Designing a minibinder against a C-type lectin domain

A tryptophan set in a helix is the landmark of this site, which spans helix, strand and loop on a C-type lectin domain-containing protein from Percomorphaceae fish. The binder is a 76-residue helical miniprotein. All structures and effects on binding described here come from computation, not experiment.

Target sequence: MYFTSTMYKVLCVVDAGWRNDDCSKRRPFSCFHNGLVLVKENKTWEEAMERCRQQHRDLVSVTSESVLLETLRTSRWAQAARVWTGLRFLAGGWLWVSGETVSYQAWSPGETPQCPAWIRRCGALSLEGRRWESWDCADTLNFVCNIE

Starting binder sequence: NKKKEKQRKKDFNIFQLIIQLIKEKMKRLKEAIKSSSSSSSSEAKIINLIFQIIELIIFLKLNIFPFLKRLKKDAQ

The predicted pose of the binder on its target:
């Protein structure tokens, strides 16, 4: 496994693969919440989905404004402009790969979610725009996994 | 082993979602074929439904292989 320069910060994530508040019980883990884990590896959408699944998680489902804000907060450590979410366009509609219903909407201005571009079949979160974008599933991005 | 069981339920959730979507699209396909009146819009709808079903089947297939790998690890 190839580690970034923040190996010691990743230990609680890698070792546990879970949210463990007793990992260190320290205040510096303000971005270490019960929901979300940023993975600072560049993976295609499908690779990211499997990577989360190997840790008994799913790619994040951004089902509310509060989850959107938490995903953005978790993603401020990302070394990219975008992170993968669990949003996937299949058979004429967007779905969360967790199986949760897509009811909350946070698309960036200019997106046409009913008719995404044919190459942009996955949903990414733009960290600058703080909104969803349809994106090329073959691109490699950091990604966010939810809790188990 | 509660974690492994929870992960199997999560894996089944996505399988259940995809299978349910396939069933819905197959139902709509059967209805579209039965009600077809030789219009070009009816043919386009049927073709689109077929492509949607194929897309769902391909996605389901892509998820089955990694799932089987995880089951093999659990059996060890």
């Amino acid at each position: 496994m190839y580690f970034t320069s923040t190996m010691y910060k990743v230990l609680c994530v890698v070792d546990a693969g879970w949210r463990n508040d007793d990992c260190s019980k320290r205040r510096p883990f303000s971005c270490f919440h019960n929901g979300l884990v940023l993975v600072k590896e560049n993976k295609t959408w499908e690779e990211a989905m499997e990577r989360c699944r190997q840790q008994h998680r799913d790619l994040v489902s951004v089902t509310s404004e509060s989850v959107l804000l938490e995903t953005l907060r978790t993603s401020r450590w990302a070394q990219a402009a975008r992170v993968w979410t669990g949003l996937r366009f299949l058979a004429g509609g967007w779905l969360w790969v967790s199986g949760e219903t897509v009811s909350y909407q946070a698309w960036s201005p200019g997106e046409t979610p009913q008719c995404p571009a044919w190459i942009r079949r996955c949903g990414a979160l733009s960290l600058e725009g703080r909104r969803w974008e349809s994106w090329d599933c073959a691109d490699t991005l950091n990604f966010v996994c939810n809790i188990e | 082993n509660k974690k492994k069981e929870k992960q199997r339920k999560k894996d089944f959730n996505i399988f259940q979602l995809i299978i349910q979507l396939i069933k819905e699209k197959m139902k709509r396909l059967k209805e579209a074929i039965k009600s077809s009146s030789s219009s070009s819009s009816s043919e386009a709808k049927i073709i689109n439904l077929i492509f949607q079903i194929i897309e769902l089947i391909i996605f389901l297939k892509l998820n089955i292989f990694p799932f089987l790998k995880r089951l093999k690890k659990d059996a060890q």

At the start, the binder's first helix runs past target H56, L95, V97 and E148, while its second lies along target W45, E50, R53, R88, L90 and A91. Substitutions always refer to the binder. Each candidate is built on the baseline, the best design so far, and compared with it.

1. What does K3R/Q52T, one substitution in each helix, do to the starting design? Prediction: Affinity is expected to fall sharply. Binder K3 only grazes target H56 and E148, whereas binder Q52 rests against the target loop at A91. A short, branched threonine may fit that loop poorly, but the candidate has no reliable pose, and neither substitution can be singled out. The baseline stays.

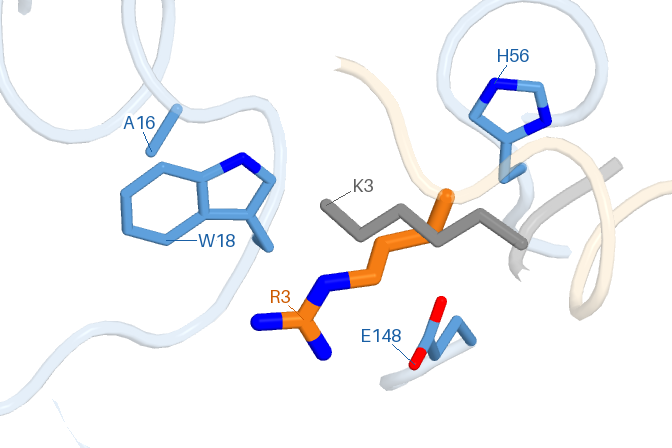
K3R, laid onto the earlier design's pose near target A16, W18, H56 and E148, with the old side chain gray, the new one orange and target residues blue. These views use one predicted model apiece and draw its polar contacts as dashes; only those that persist from model to model count as bonds in the text.

2. How does K6R/N48M, again spanning both helices, compare? Prediction: It comes out ahead in the model. Binder K6 forms a salt bridge with target E148, yet R6 makes no lasting contact here, and neither does binder position 48 before or after. The contacts do not explain the gain. Both substitutions enter the baseline.

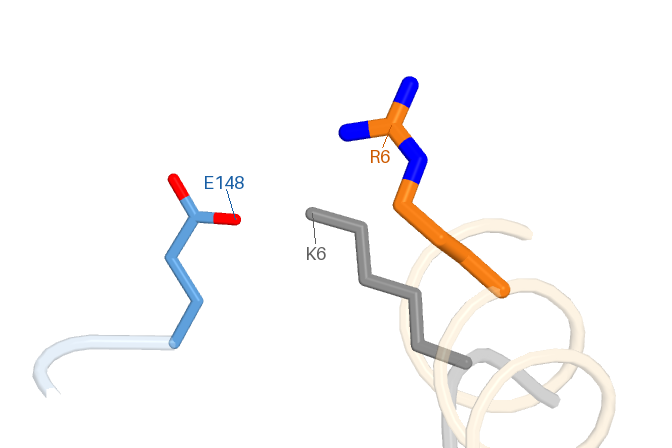
K6R beside target E148.

3. What follows from E55D/L56V/F59Y/D74Q, all in the second helix? Prediction: The set is expected to hurt badly. In the baseline, binder E55 hydrogen-bonds to the backbone of target A91, binder L56 leans on A91, and binder F59 sits against target W45, R88 and L90. Binder D74 just brushes target H56. Shortening two side chains and adding a hydroxyl at a largely nonpolar patch could each disturb the fit, but no dependable pose emerges to check this. The set is dropped.

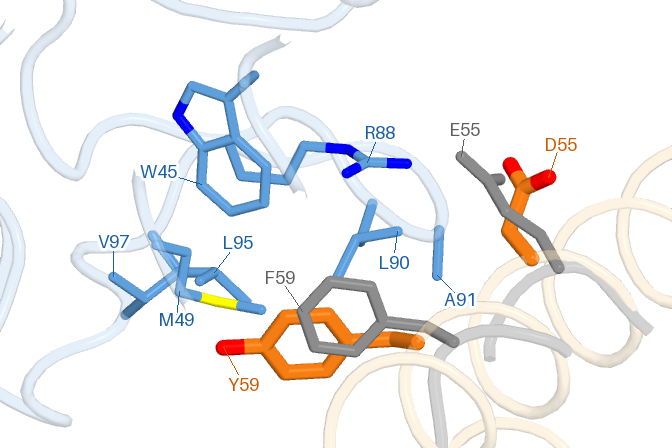
F59Y and E55D, laid onto the earlier design's pose among target W45, M49, R88, L90, A91, L95 and V97.

4. What is the effect of P66I in the second helix? Prediction: Modelled affinity rises strongly. Binder P66 hardly reaches target E50, while I66 packs against both E50 and R53. Binder L62 also settles onto target E46 and M49, and binder L17 onto target G99. Binder F59 leaves target R88, and binder R70 loses both its salt bridge to target E50 and its close approach to the like-charged R53. Proline lacks the backbone NH that a helix uses, so isoleucine probably improves the helix as well as covering the nonpolar stems of the target's charged side chains. P66I is carried forward.

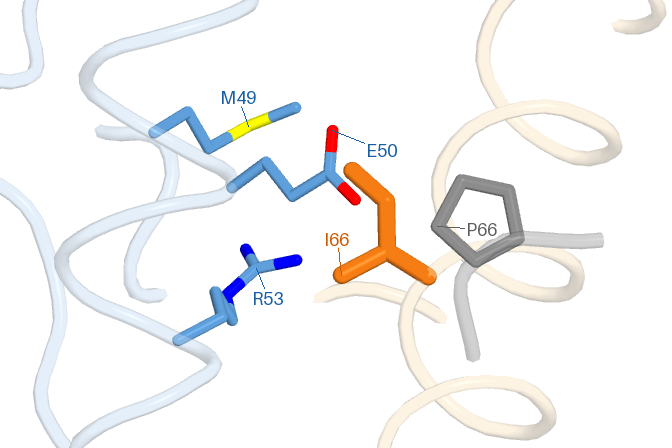
P66I with target M49, E50 and R53.

5. How does Q52G/L62W fare in the second helix? Prediction: It finishes far behind in the calculation, with no trustworthy pose. Glycine removes the side chain that meets target A91 and tends to loosen helices. Tryptophan may be too bulky for the place binder L62 occupies against target E46 and M49. Either could be responsible, and neither is kept.

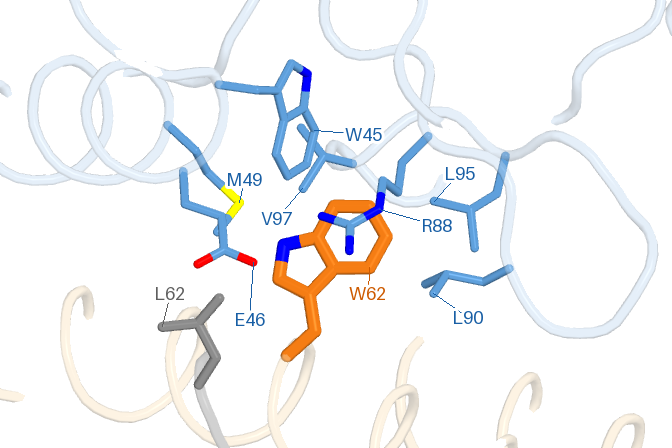
L62W, laid onto the earlier design's pose near target W45, E46, M49, R88, L90, L95 and V97.

6. And F59I alone, in the same helix? Prediction: Computed affinity drops steeply. The ring of binder F59 lies against target W45, M49, L90 and V97, and with isoleucine the model finds no convincing pose. Both residues are hydrophobic, so the patch probably depends on the size and flat shape of the ring. The baseline keeps F59.

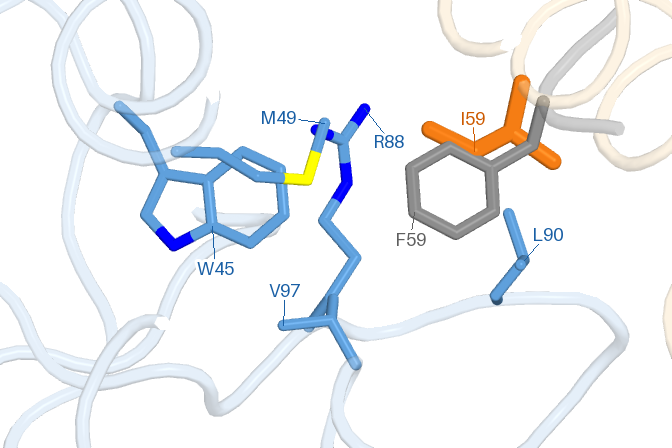
F59I among target W45, M49, R88, L90 and V97.

7. What happens with Q7R/I14F/L17Q in the first helix, plus R70Q in the second? Prediction: The combination is expected to help. Binder Q7 only skims target H56, but R7 packs against R53 and H56, hydrogen-bonds to the R57 backbone and pairs with D58, despite lying near the positive R53. Binder F14 extends that position's contact from target V97 to G99. Binder Q17 gives up leucine's contact with target L95 and hydrogen-bonds to the G99 backbone, which a glycine leaves accessible.

Binder K10 also gains a salt bridge to target D58. Against these gains, binder Q70 largely loses arginine's hold on target R53, Q54 and H56, and binder D74 loses its hydrogen bond to H56. The first helix plausibly supplies the benefit, though no substitution is isolated. All four join the baseline.

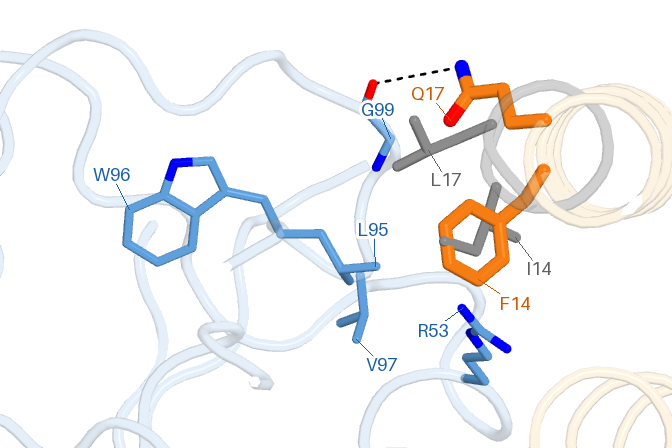
I14F and L17Q with target R53, L95, W96, V97 and G99.

8. What does S41E/K45L in the second helix do? Prediction: Modelled affinity stays about level. Neither binder position touches the target consistently, before or after, which probably explains why the changes in charge matter so little. The baseline stands.

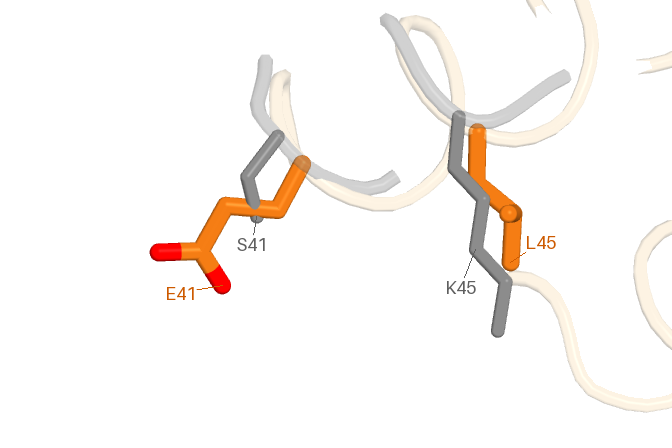
K45L and S41E, with no target residue close enough to draw.

9. How does D11E/Q17T in the first helix turn out? Prediction: It falls behind in the model. Binder position 11 only grazes target R53 with either acid. Binder T17 loses glutamine's packing and backbone hydrogen bond at target G99, and binder K3 comes off target H56. Threonine's shorter reach is a likely cause, although D11E may contribute. The pair is discarded.

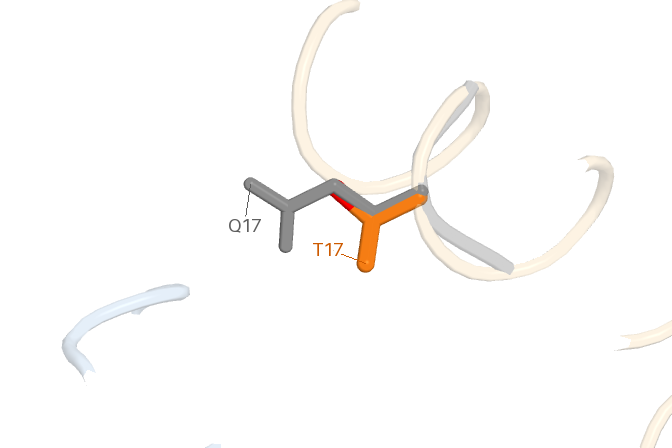
Q17T, with the old binder laid onto the new pose and no target residue close enough to draw.

10. What of the neighboring substitutions E55R/L56M in the second helix? Prediction: A large loss of affinity is expected. Binder R55 forfeits the hydrogen bond to the backbone of target A91 and brings a positive charge near target R121. Binder M56 reaches target L90 as well as A91, and binder F59 regains target R88, but binder Q52 slips off A91. The lost bond and the repulsion seem to outweigh the added packing. Neither substitution is retained.

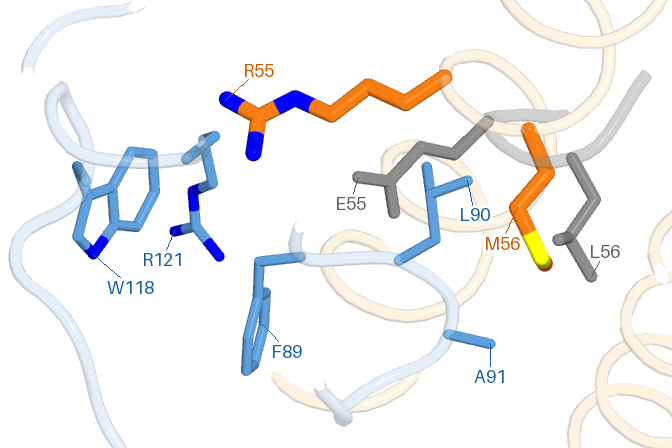
E55R and L56M near target F89, L90, A91, W118 and R121.

11. What does Q70N do, late in the second helix? Prediction: The computed affinity is essentially unchanged. Binder Q70 lightly touches target R53, Q54 and H56, while the shorter N70 hydrogen-bonds to the R53 backbone. An exposed hydrogen bond may add little because it replaces one to water. Q70 remains.

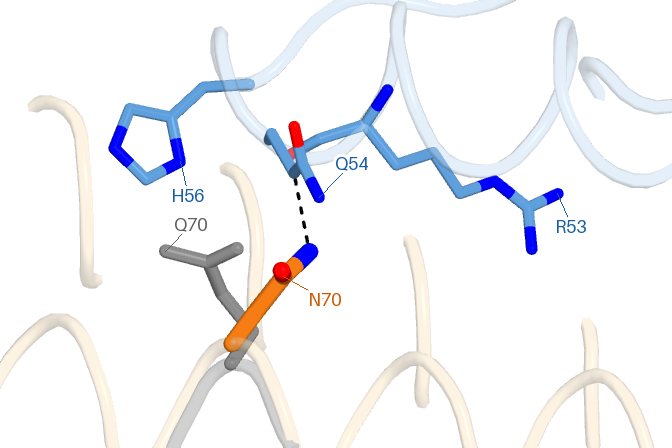
Q70N beside target R53, Q54 and H56.

12. How does L62M/Q70Y, also in the second helix, compare? Prediction: Modelled affinity falls. Binder M62 meets target E46 and M49 just as leucine does, and binder Y70 adds packing on target E50 and Q54 and a hydrogen bond to E50. These contacts do not account for the decline, and show that a busier interface need not be predicted to bind better. The baseline is kept.

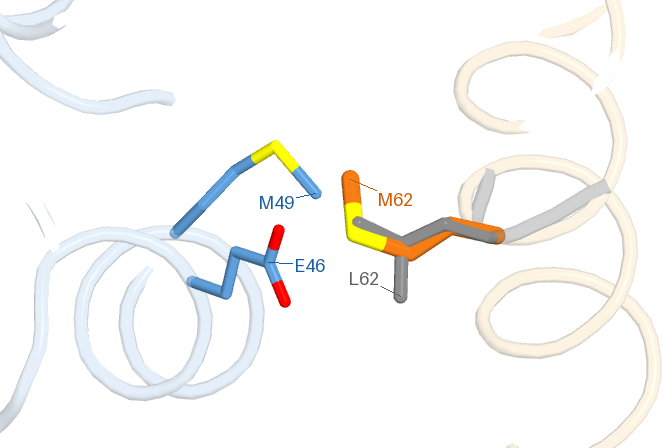
L62M against target E46 and M49.

13. What comes of K69R in the second helix? Prediction: It draws roughly even with the baseline in the model. Lysine and arginine both form a salt bridge to target E50, so either positive side chain appears to serve. K69 stays.

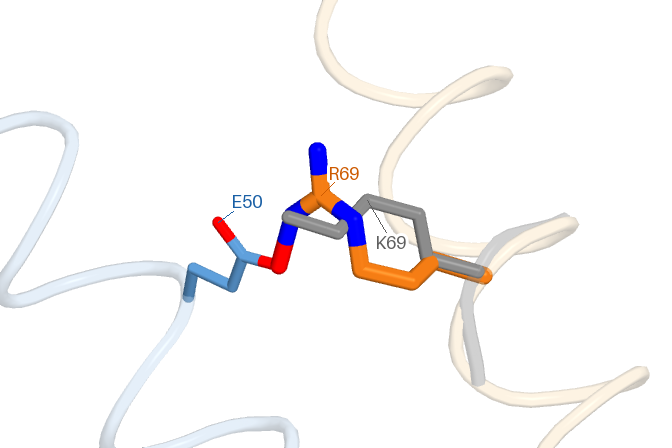
K69R with target E50.

14. What is the result of Q17N/E55M, one in each helix? Prediction: Expected affinity falls a long way. Binder N17, one carbon shorter than glutamine, scarcely reaches target G99 and loses the hydrogen bond. Binder M55 cannot replace glutamate's bond to the backbone of target A91 and merely brushes L90. Both losses plausibly matter, in unknown shares. The pair is set aside.

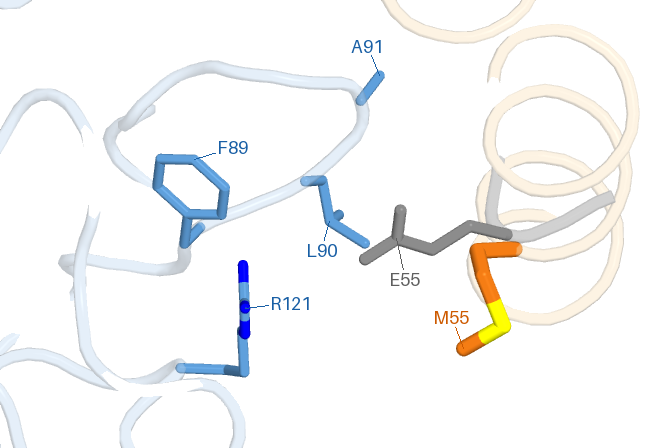
E55M near target F89, L90, A91 and R121.

15. What does K45L do by itself? Prediction: No clear shift in affinity is computed. Binder position 45 makes no stable target contact as lysine or leucine, so the added hydrophobic surface finds no partner there. The baseline is unchanged.

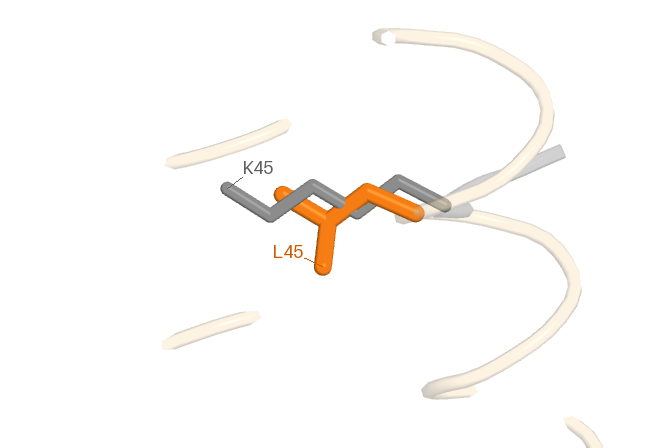
K45L, with no target residue near enough to show.

16. How does R7K/F14Y/E55D/N63Y, spread over both helices, fare? Prediction: It trails far behind in the calculation. Binder K7 keeps the salt bridge to target D58 but loses the R57 backbone bond and the packing on R53. Binder Y14 leaves target V97, binder D55 loses the bond to target A91, and binder Y63 gives up asparagine's hydrogen bond to target R53. Binder K3 also leaves target H56.

Some contacts appear, including a salt bridge from binder D11 to target R53 and packing of binder F59 on target V97, but they apparently fail to compensate. Even similar side chains can lack the reach or shape a contact needs. No single substitution can be blamed, and none is adopted.

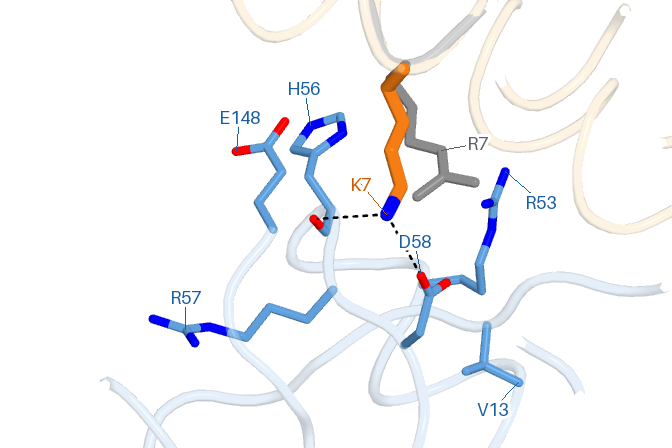
R7K, with the old binder laid onto the new pose, near target V13, R53, H56, R57, D58 and E148.

17. What does S41E do on its own? Prediction: It is expected neither to help nor to hurt appreciably. Like serine, glutamate at binder position 41 finds no regular partner on the target. S41 is retained.

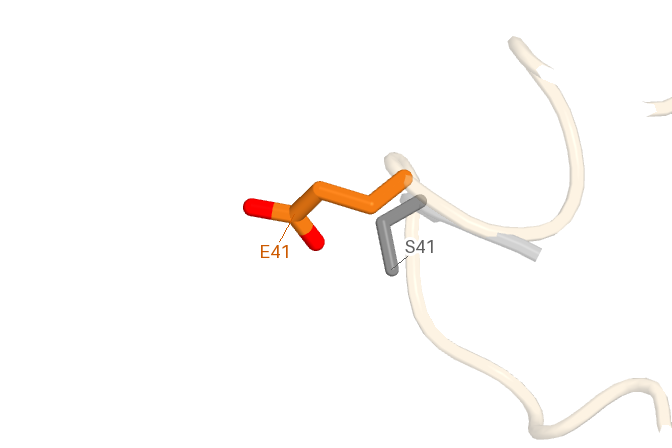
S41E, with no target residue within drawing distance.

18. What is the effect of K73R near the end of the second helix? Prediction: Modelled affinity holds about steady. Binder K73 has no persistent target contact, while R73 rests on target Q54. This touch at the rim seems too minor to matter, and the baseline stays.

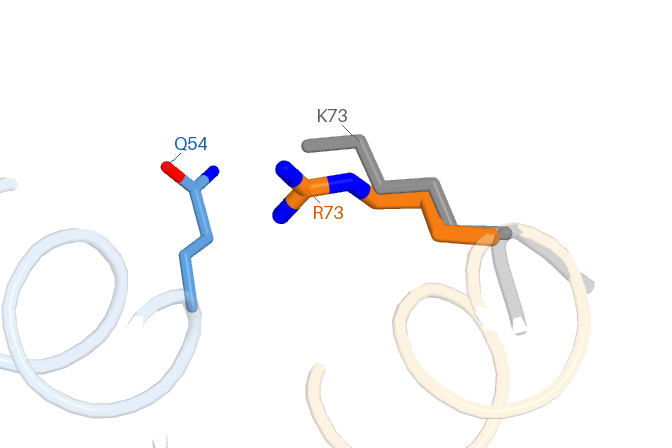
K73R beside target Q54.

The best design overall is candidate 7, which carries K6R/Q7R/I14F/L17Q/N48M/P66I/R70Q. It comes out far ahead of the start in the prediction, with a confidently modelled interface.

Final binder sequence: NKKKERRRKKDFNFFQQIIQLIKEKMKRLKEAIKSSSSSSSSEAKIIMLIFQIIELIIFLKLNIFIFLKQLKKDAQ

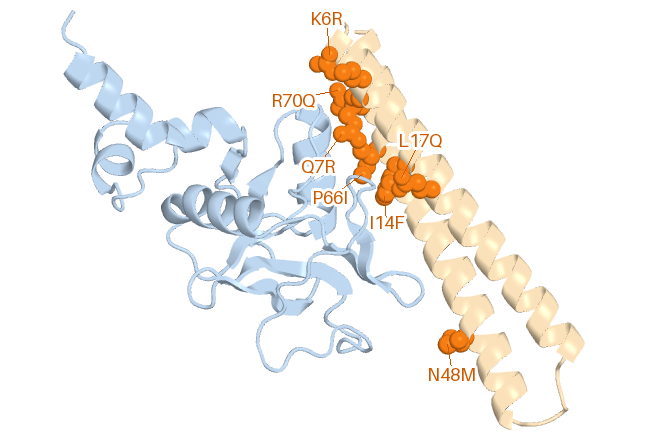
The whole final complex, with the target pale blue, the binder pale orange and the side chains that differ from the start as orange spheres.

For this target, the predictions favor a hydrophobic center on the binder's second helix: phenylalanine at 59 against target W45, M49 and L90, leucine at 62 against E46 and M49, and isoleucine at 66 against E50 and R53. The evidence is most direct at 59 and 66, each tested alone.

Around that center, they favor polar side chains that reach the target's backbone: binder E55 to target A91, flanked by binder Q52 and L56; binder Q17 to target G99, with binder F14 covering V97; and binder R7 to target R57. These preferences rest on combined substitutions. In the final model, positive binder residues also meet the target's acids, with K3 and R6 at E148, R7 and K10 at D58, and K69 at E50, while binder N63 hydrogen-bonds to target R53.

The predictions argue against proline at binder position 66 and isoleucine at 59. Less directly, they discourage shortening binder Q17 or Q52, putting tryptophan at 62, and replacing E55, whether with a shorter acid, a nonpolar residue or a positive charge near target R121.